# Designing an antibody Fv against a teleost EF-hand protein

This site poses a problem of mixed chemistry. Its helices carry leucines, methionines and a tyrosine beside hydroxyl groups and charged side chains, so a binder must cover nonpolar surface while satisfying the polar groups next to it. The target is an EF-hand domain-containing protein from Teleostei, possibly just one domain of it.

Target sequence: MEAAIKTIVDVYLKSSGGKDSLSAGAFQKLVKKQLHNIMTDTDSSKAIKDMRQGLDDNQDGKVSFPEFMTLIGYLSTSLSEQRAKEANPAETPEAGDGAAGDQEAT

Starting Fv: VH: QVQLQESGGDLVKPGGSLRLSCAASGFTISVNPMNWVRQAPGKGLEWLSSITLLVGTTNYADSVKGRFTISRDNAKNSLYLQMNSLRAEDTAVYYCAREKMRPTGRGYFEYWGQGTLVTVSS VL: QSALTQPPSASGSPGQSVTISCTGTSSDVGLINGASWYQQHPGKAPKLMIYEASKRASGVPDRFSGSKSGNTASLTVSGLQAEDEADYFCSSALSYFVFVFGGGTKLTVL

The two are predicted to dock like this:
């Protein structure tokens, strides 16, 4: 746990040059390098710009550490929910043999 | 200027299929959480489906699970709802909505389209 | 879990205050703390008014306020005006990325 927390902080500070804000370019580079396997559409610079603008609560064109943690928290919550579904597959619709299935009654 | 425009609502018979579209402008749909919500005539709002930023992650209301599929096309900047095995109770105005990203996964719907009417009748 | 429960109607005279309740289960504080409120005029799309129980959306007059107590979220409309006549829905997440709406309240300005 402690090592994971340190890694998140260290990655942010390395990308921000030790400042409490990521520039648009630094944020894009961080997302493309660190999150490309877990997030949708990380190869699109336009998409990353639009996502950054949605995280920028104070509209200063930069990403503060709390705004960055909004993205990390969102992805972590989504991954936690996905893993809970995989651990209890009875809650998902039964996969048919290529046919669209109705939800099975429990 | 964020805008959402639904289309594809039509009159269909029970058991039929229909695909709804939601065109986004002023933002990139692929990296914003998106939802479908419907409203039957004279009734309240019913949440149907969400799609997250995590690859392959979707959620459905029990009323549509197994019959409806949410998806998006990044090249067209569009959200879709594929509706199969349609029933009379699926008659409604269908809205797409952009969810504000919250670290808790408990967002809210900042922007809505104008809706598209689906009528399921013999 | 139970859906969010709203009264079907509410009314007040111009200049008065009206409060609309939204009651969830007593065991789900996240449901009330995360509550949002939507205004819908006839034939129009819903509009976000209040989010996270008490925060006003951009462009919403300060006569709209949200609050919470126990398992109930409340929307208060003070200084009622004719244009406030609409349907009002509360909403929240039942679980992560899964949402619910209350049944709605028709507000009449007398």
């Amino acid at each position: 746990m402690e090592a994971a927390i340190k890694t998140i902080v260290d990655v942010y500070l390395k990308s921000s040059g030790g400042k409490d804000s990521l520039s648009a370019g630094a944020f894009q580079k961080l997302v493309k390098k660190q999150l490309h396997n877990i997030m949708t559409d990380t190869d699109s610079s336009k998409a990353i710009k639009d996502m950054r603008q949605g995280l920028d609560d104070n509209q200063d064109g930069k990403v503060s550490f709390p705004e960055f943690m909004t993205l990390i928290g969102y992805l972590s919550t989504s991954l936690s929910e996905q893993r809970a579904k995989e651990a209890n597959p009875a809650e998902t619709p039964e996969a048919g043999d290529g046919a669209a299935g109705d939800q099975e009654a429990t | 200027q964020v805008q959402l425009q639904e289309s594809g609502g039509d009159l269909v018979k029970p058991g039929g299929s229909l695909r709804l579209s939601c065109a986004a402008s002023g933002f990139t749909i692929s990296v914003n959480p998106m939802n479908w919500v419907r409203q039957a005539p004279g009734k309240g709002l019913e949440w149907l489906s969400s799609i997250t930023l995590l690859v392959g992650t979707t959620n459905y209301a029990d009323s549509v699970k197994g019959r409806f599929t949410i998806s998006r096309d990044n090249a067209k900047n569009s959200l879709y709802l594929q509706m199969n095995s349609l029933r009379a109770e699926d008659t409604a105005v269908y809205y797409c909505a952009r969810e504000k990203m919250r670290p808790t996964g408990r967002g809210y719907f900042e922007y809505w389209g104008q809706g598209t009417l689906v009528t399921v009748s013999s | 879990q139970s859906a969010l429960t709203q009264p079907p109607s509410a009314s007040g005279s111009p200049g008065q205050s009206v409060t609309i309740s939204c009651t969830g289960t007593s065991s789900d504080v996240g449901l009330i703390n995360g509550a949002s409120w939507y205004q819908q005029h006839p034939g129009k799309a819903p509009k976000l008014m209040i989010y996270e129980a008490s925060k006003r959306a951009s462009g919403v007059p300060d006569r709209f306020s949200g609050s919470k107590s126990g398992n109930t979220a409340s929307l208060t409309v003070s200084g009622l005006q004719a244009e406030d006549e609409a349907d009002y829905f509360c909403s929240s997440a039942l679980s992560y990325f899964v949402f619910v709406f209350g049944g709605g309240t028709k507000l009449t300005v007398l």

Nothing here has been measured: all structures and effects on binding are model predictions. Numbering runs sequentially along each chain rather than following an antibody scheme. Each trial edits the parent, the best design so far, and is compared with it.

## CDR-H2 and the surrounding loops

Trial 1. Given heavy-chain V55I, the variant is expected to surpass its parent in binding the target. This CDR-H2 valine packs on target T40 and makes a backbone hydrogen bond to I38. In a shifted pose, isoleucine lies against target L75, S78 and L79 instead, while heavy-chain S30 lets go of target T40 and D41. The larger side chain probably suits this leucine-rich surface. V55I is carried forward.

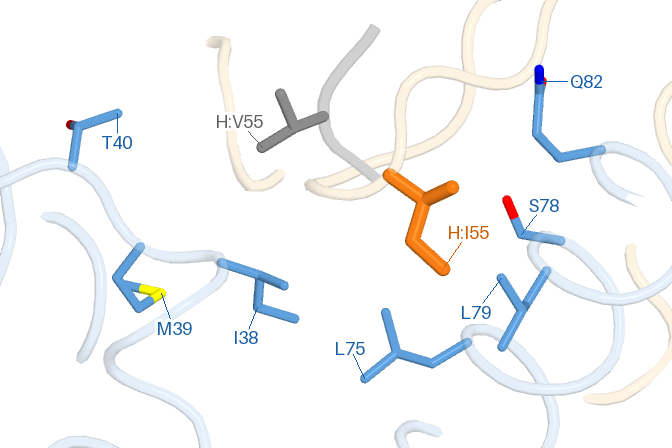
Heavy-chain V55I near target I38, T40, L75, S78 and L79, with the old side chain gray, the new one orange and the target's residues blue. Only one of the repeated predictions is pictured each time, with dashes for its possible hydrogen bonds; the text follows the consensus of the predictions, so the two can differ.

Trial 2. Following heavy-chain L53F/N59D/K100N, the binder is predicted to hold the target less tightly. Phenylalanine extends position 53's packing from target Y74 to M51, L71 and L75. Aspartate turns a hydrogen bond with target K85 into a salt bridge, but sits near the like-charged E81. In CDR-H3, asparagine gives up lysine's bonds to target D57 and the G54 backbone. These costs may outweigh the added packing.

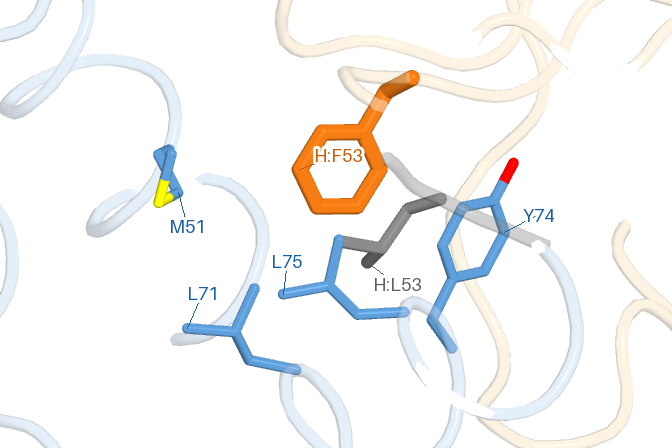
Heavy-chain L53F with target M51, L71, Y74 and L75.

Trial 3. Heavy-chain F27K/N32K with light-chain F97Y appears to impair binding in the model. Both CDR-H1 lysines rest on target D50; K27 hydrogen-bonds to target Q53, and K32 replaces asparagine's bond to D50 with one to its backbone. The CDR-L3 tyrosine bonds to the backbone of target Y74 and S78 but lacks phenylalanine's contact with E81. Extra hydrogen bonds bring no net gain, and no edit can be singled out.

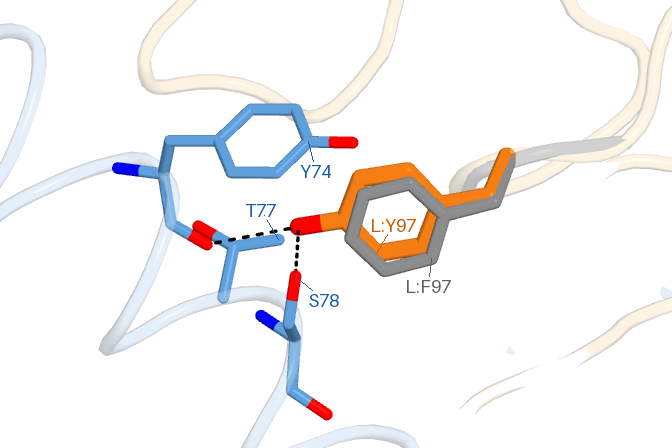
Light-chain F97Y with target Y74, T77 and S78, the old binder laid onto the new pose.

Trial 4. With heavy-chain F27H/T52I/T57I, the variant is expected to fall far short of the parent. Position 27 only grazes target D50 either way. Both CDR-H2 threonines hydrogen-bond to target S78, and T57 also bonds to Q82 and packs on E81 and K85. The isoleucines keep some packing but none of these bonds, which suggests that this polar stretch of helix needs hydroxyl partners.

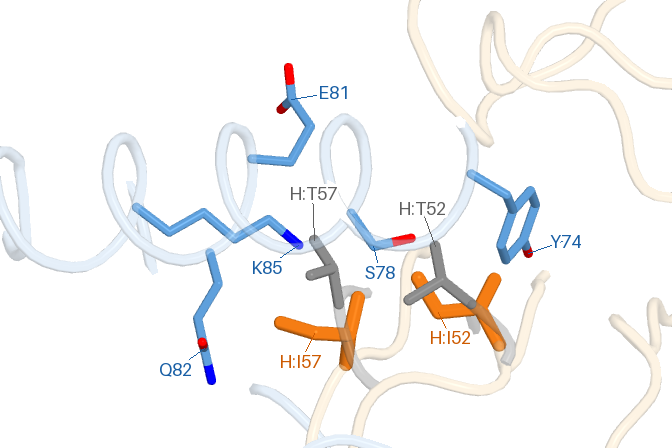
Heavy-chain T57I and T52I with target Y74, S78, E81, Q82 and K85.

Trial 5. Following heavy-chain V31T/T52R/R98N, predicted binding is weaker. Threonine keeps valine's packing on target A47 and M51, trades D50 for D41, and bonds to the A47 backbone. Arginine at 52 retains a hydrogen bond to target S78 and gains a salt bridge to E81, while position 98 loses a marginal contact with target D50. Heavy-chain L53 leaves target Y74, so the bulky arginine may be unsettling the loop, though it is not tested alone.

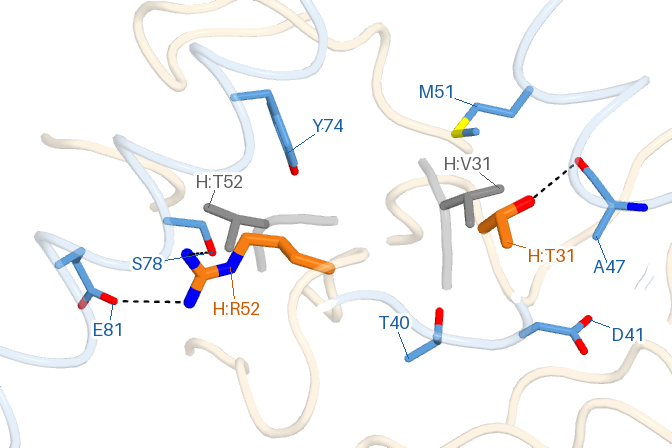
Heavy-chain V31T and T52R with target D41, A47, M51, Y74, S78 and E81.

Trial 6. Heavy-chain T52I alone appears to impair modelled binding. Isoleucine still touches target Y74 but loses both the hydrogen bond and the packing with S78. As in trials 3 to 5, heavy-chain S30 returns to target T40 and D41 while heavy-chain L54 leaves target M39. Threonine's small, polar side chain probably helps seat CDR-H2 on the helix.

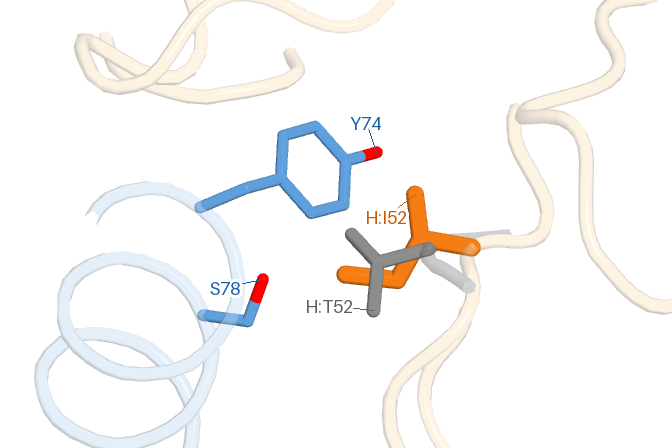
Heavy-chain T52I with target Y74 and S78.

## The loops around target Y74 and D50

Trial 7. Given heavy-chain N32D/T52I/P103D, the variant is expected to bind far more weakly than the parent. In the parent, N32 hydrogen-bonds to target D50, T52 bonds to target S78, and P103 rests on target T70 and G73. The variant has no reliable pose. T52I is already unfavorable alone, and an aspartate facing target D50 could add repulsion.

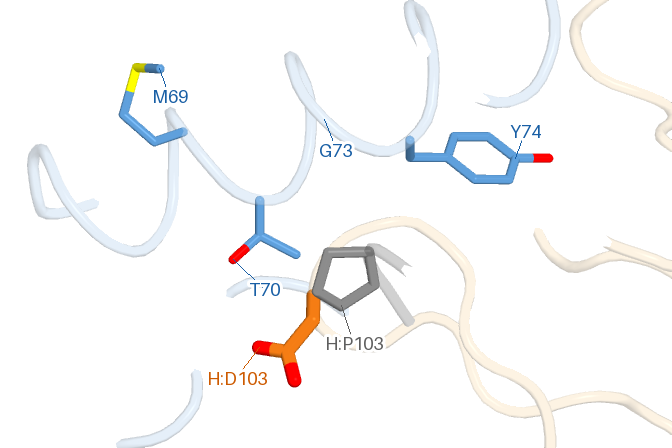
Heavy-chain P103D with target M69, T70, G73 and Y74.

Trial 8. Following heavy-chain S30G/R102D and light-chain Y96L, the binder is predicted to hold about as tightly as the parent, which stays in place. Position 30 has no stable contact either way, and leucine covers target T77 and E81 as tyrosine does. D102 loses arginine's salt bridge to target D57 and only brushes Y74. That bridge may be dispensable, unless another edit compensates.

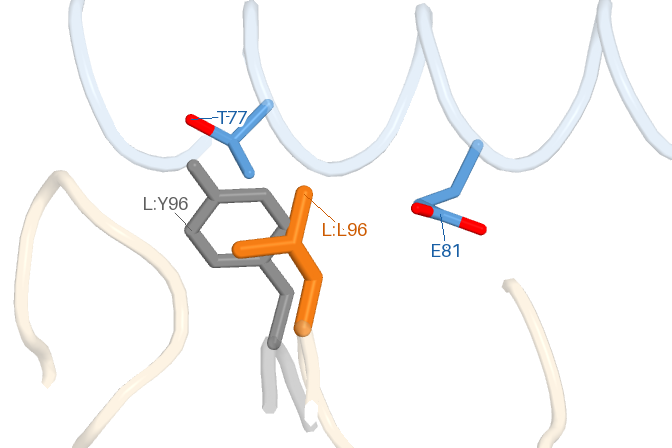
Light-chain Y96L with target T77 and E81.

Trial 9. Heavy-chain L53D appears to impair binding severely in the model. Leucine packs on target Y74 and bonds to it through the backbone; with aspartate, the complex cannot be placed with confidence. A likely reason is the cost of stripping water from a carboxylate beside target L71, Y74 and L75.

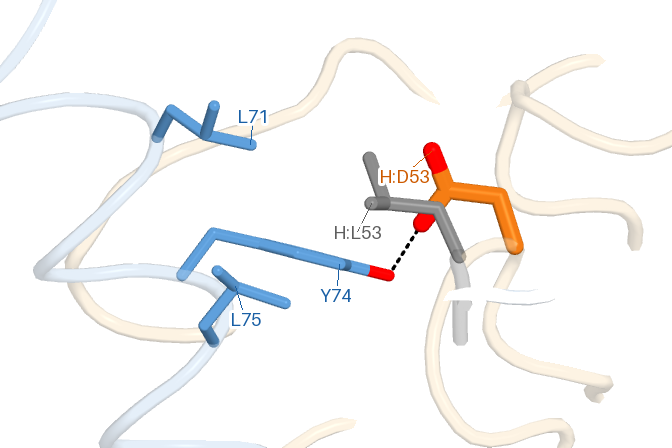
Heavy-chain L53D with target L71, Y74 and L75.

Trial 10. Given light-chain Y96F, the variant is expected to roughly equal the parent and is not kept. Both rings pack on target T77 and E81. Together with the leucine of trial 8, this suggests that the position needs some bulk but no hydroxyl.

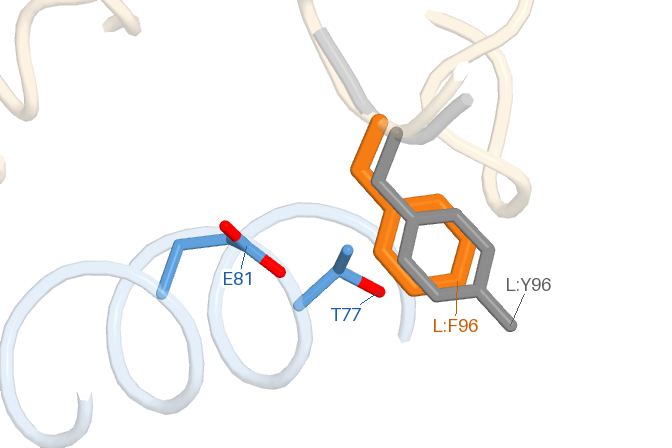
Light-chain Y96F with target T77 and E81.

Trial 11. Following heavy-chain S30T/L53A/N59D, predicted binding is about unchanged, and the parent stands. Position 30 gains a faint contact with target T40. Alanine keeps leucine's packing and backbone bond with target Y74, while D59 again pairs with target K85 close to E81. Since alanine is tolerated here, aspartate's problem at 53 is probably charge rather than size. The result also points, tentatively, to L53F or K100N as the cost in trial 2.

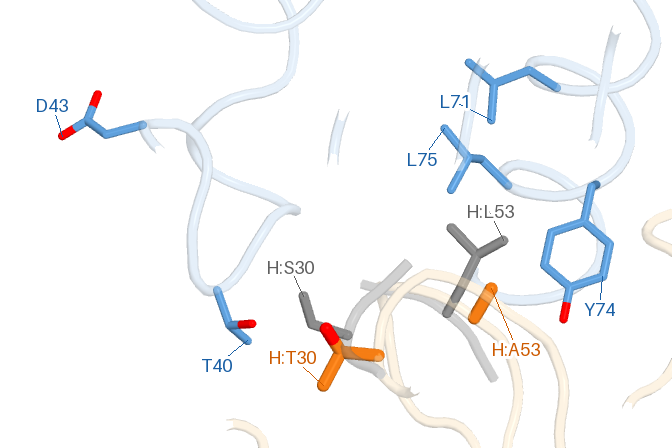
Heavy-chain L53A and S30T with target T40, D43, L71, Y74 and L75.

Trial 12. Heavy-chain V31Q appears to weaken modelled binding sharply. Valine sits against target A47, D50 and M51, whereas glutamine yields no dependable pose. Its longer, polar side chain may not fit a spot that suits a compact one.

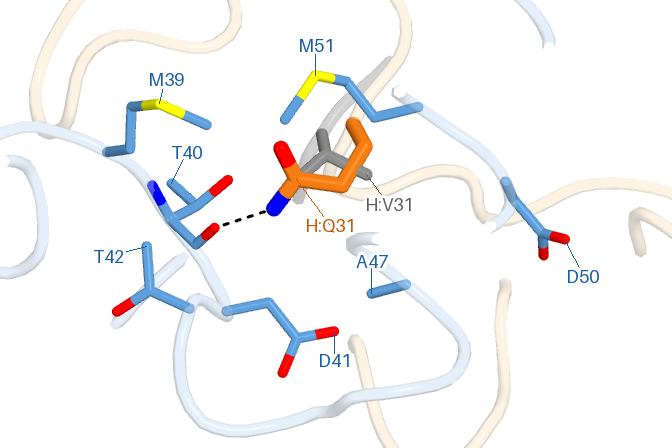
Heavy-chain V31Q with target T40, D41, A47, D50 and M51.

## The edges of the interface

Trial 13. Given heavy-chain P33N/E110D and light-chain G30E, the variant is expected to surpass the parent by a wide margin. Proline packs on target Y74, which asparagine only skims, and the other two positions make no lasting target contact before or after.

The pose shifts, however. Heavy-chain L53 moves from target Y74 to L75, and heavy-chain T52 also leaves Y74. Heavy-chain N59 gains a hydrogen bond to target E81, and heavy-chain R102 gains a backbone bond to target Y74. The edited residues' own contacts do not explain the gain, which may come from altered loop shape. All three edits are carried forward, with none credited individually.

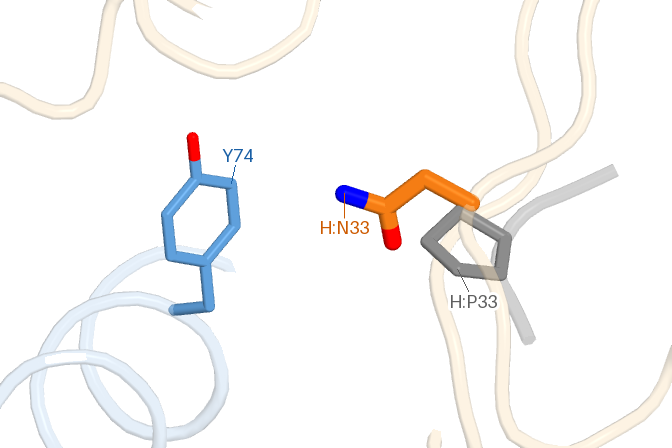
Heavy-chain P33N with target Y74.

Trial 14. Following heavy-chain P103R, the binder is predicted to hold about as tightly as its new parent, so the edit is not kept. Proline now only grazes target T70, and arginine reaches target P66 instead. This CDR-H3 position seems peripheral in the present pose.

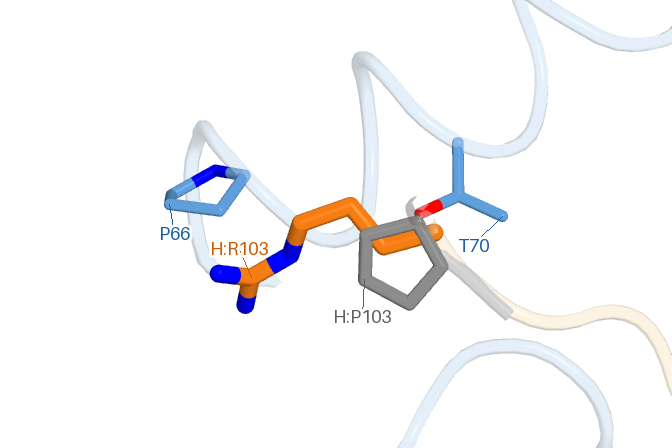
Heavy-chain P103R with target P66 and T70.

Trial 15. Heavy-chain S30R/T52S with light-chain N33L appears to impair predicted binding greatly. Arginine packs on target D41 where serine only brushes T42, and light-chain position 33 remains without steady contact. S52 bonds to target Y74 instead of S78, and the contacts that heavy-chain L53 and R102 gained in trial 13 disappear. A hydroxyl alone may not suffice at 52, although the other edits could be responsible.

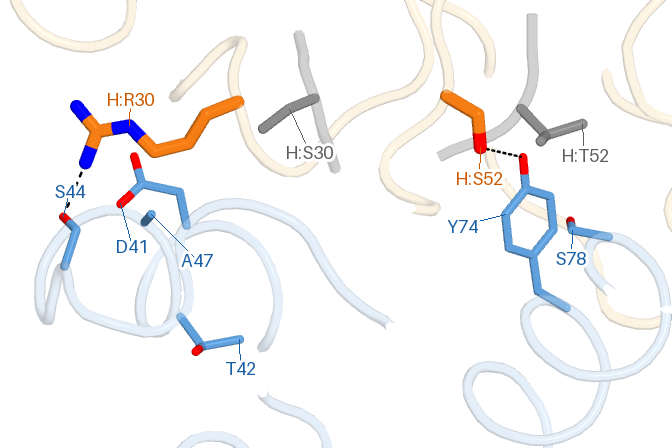
Heavy-chain S30R and T52S with target D41, T42, Y74 and S78.

## What the target wants

The best design comes from trial 13 and carries heavy-chain P33N/V55I/E110D and light-chain G30E. It is predicted to bind far better than the starting Fv, with a confidently modelled interface.

Final Fv: VH: QVQLQESGGDLVKPGGSLRLSCAASGFTISVNNMNWVRQAPGKGLEWLSSITLLIGTTNYADSVKGRFTISRDNAKNSLYLQMNSLRAEDTAVYYCAREKMRPTGRGYFDYWGQGTLVTVSS VL: QSALTQPPSASGSPGQSVTISCTGTSSDVELINGASWYQQHPGKAPKLMIYEASKRASGVPDRFSGSKSGNTASLTVSGLQAEDEADYFCSSALSYFVFVFGGGTKLTVL

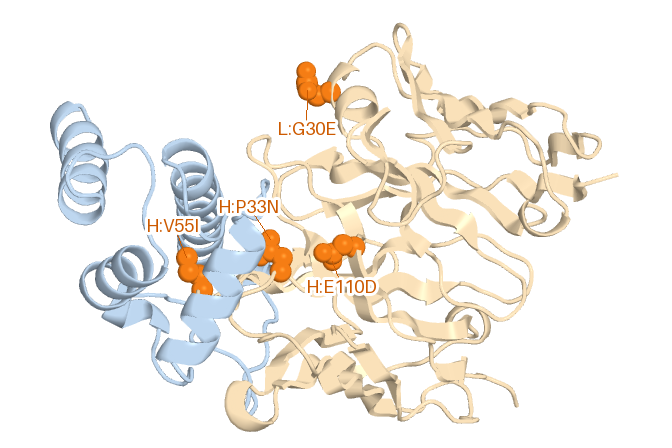
The whole final complex, with the target pale blue, the binder pale orange and side chains that differ from the start as orange spheres.

The predictions favor a CDR-H2 that combines nonpolar packing with well-placed hydroxyls. Heavy-chain L53, L54 and I55 cover target I38, M39, L75 and L79, with isoleucine preferred to valine at 55. Heavy-chain T52 and T57 hydrogen-bond to target S78, and every variant that replaces T52 fares worse.

Around this core, the predictions favor a compact heavy-chain V31 against target A47 and M51. Heavy-chain T28 at target D50, heavy-chain M101 on target L55 and Y74, and light-chain F97 on the target's Y74 to E81 stretch also carry the interface, though none is tested alone. Light-chain 96 and heavy-chain 103 look more permissive. The trial 13 edits are best kept together.

The substitutions to avoid are aspartate at heavy-chain 53, glutamine at heavy-chain 31 and isoleucine in place of the threonines that bond to target S78. An added salt bridge or hydrogen bond is not enough reason to keep an edit, since several variants gain one and are still predicted to bind less well.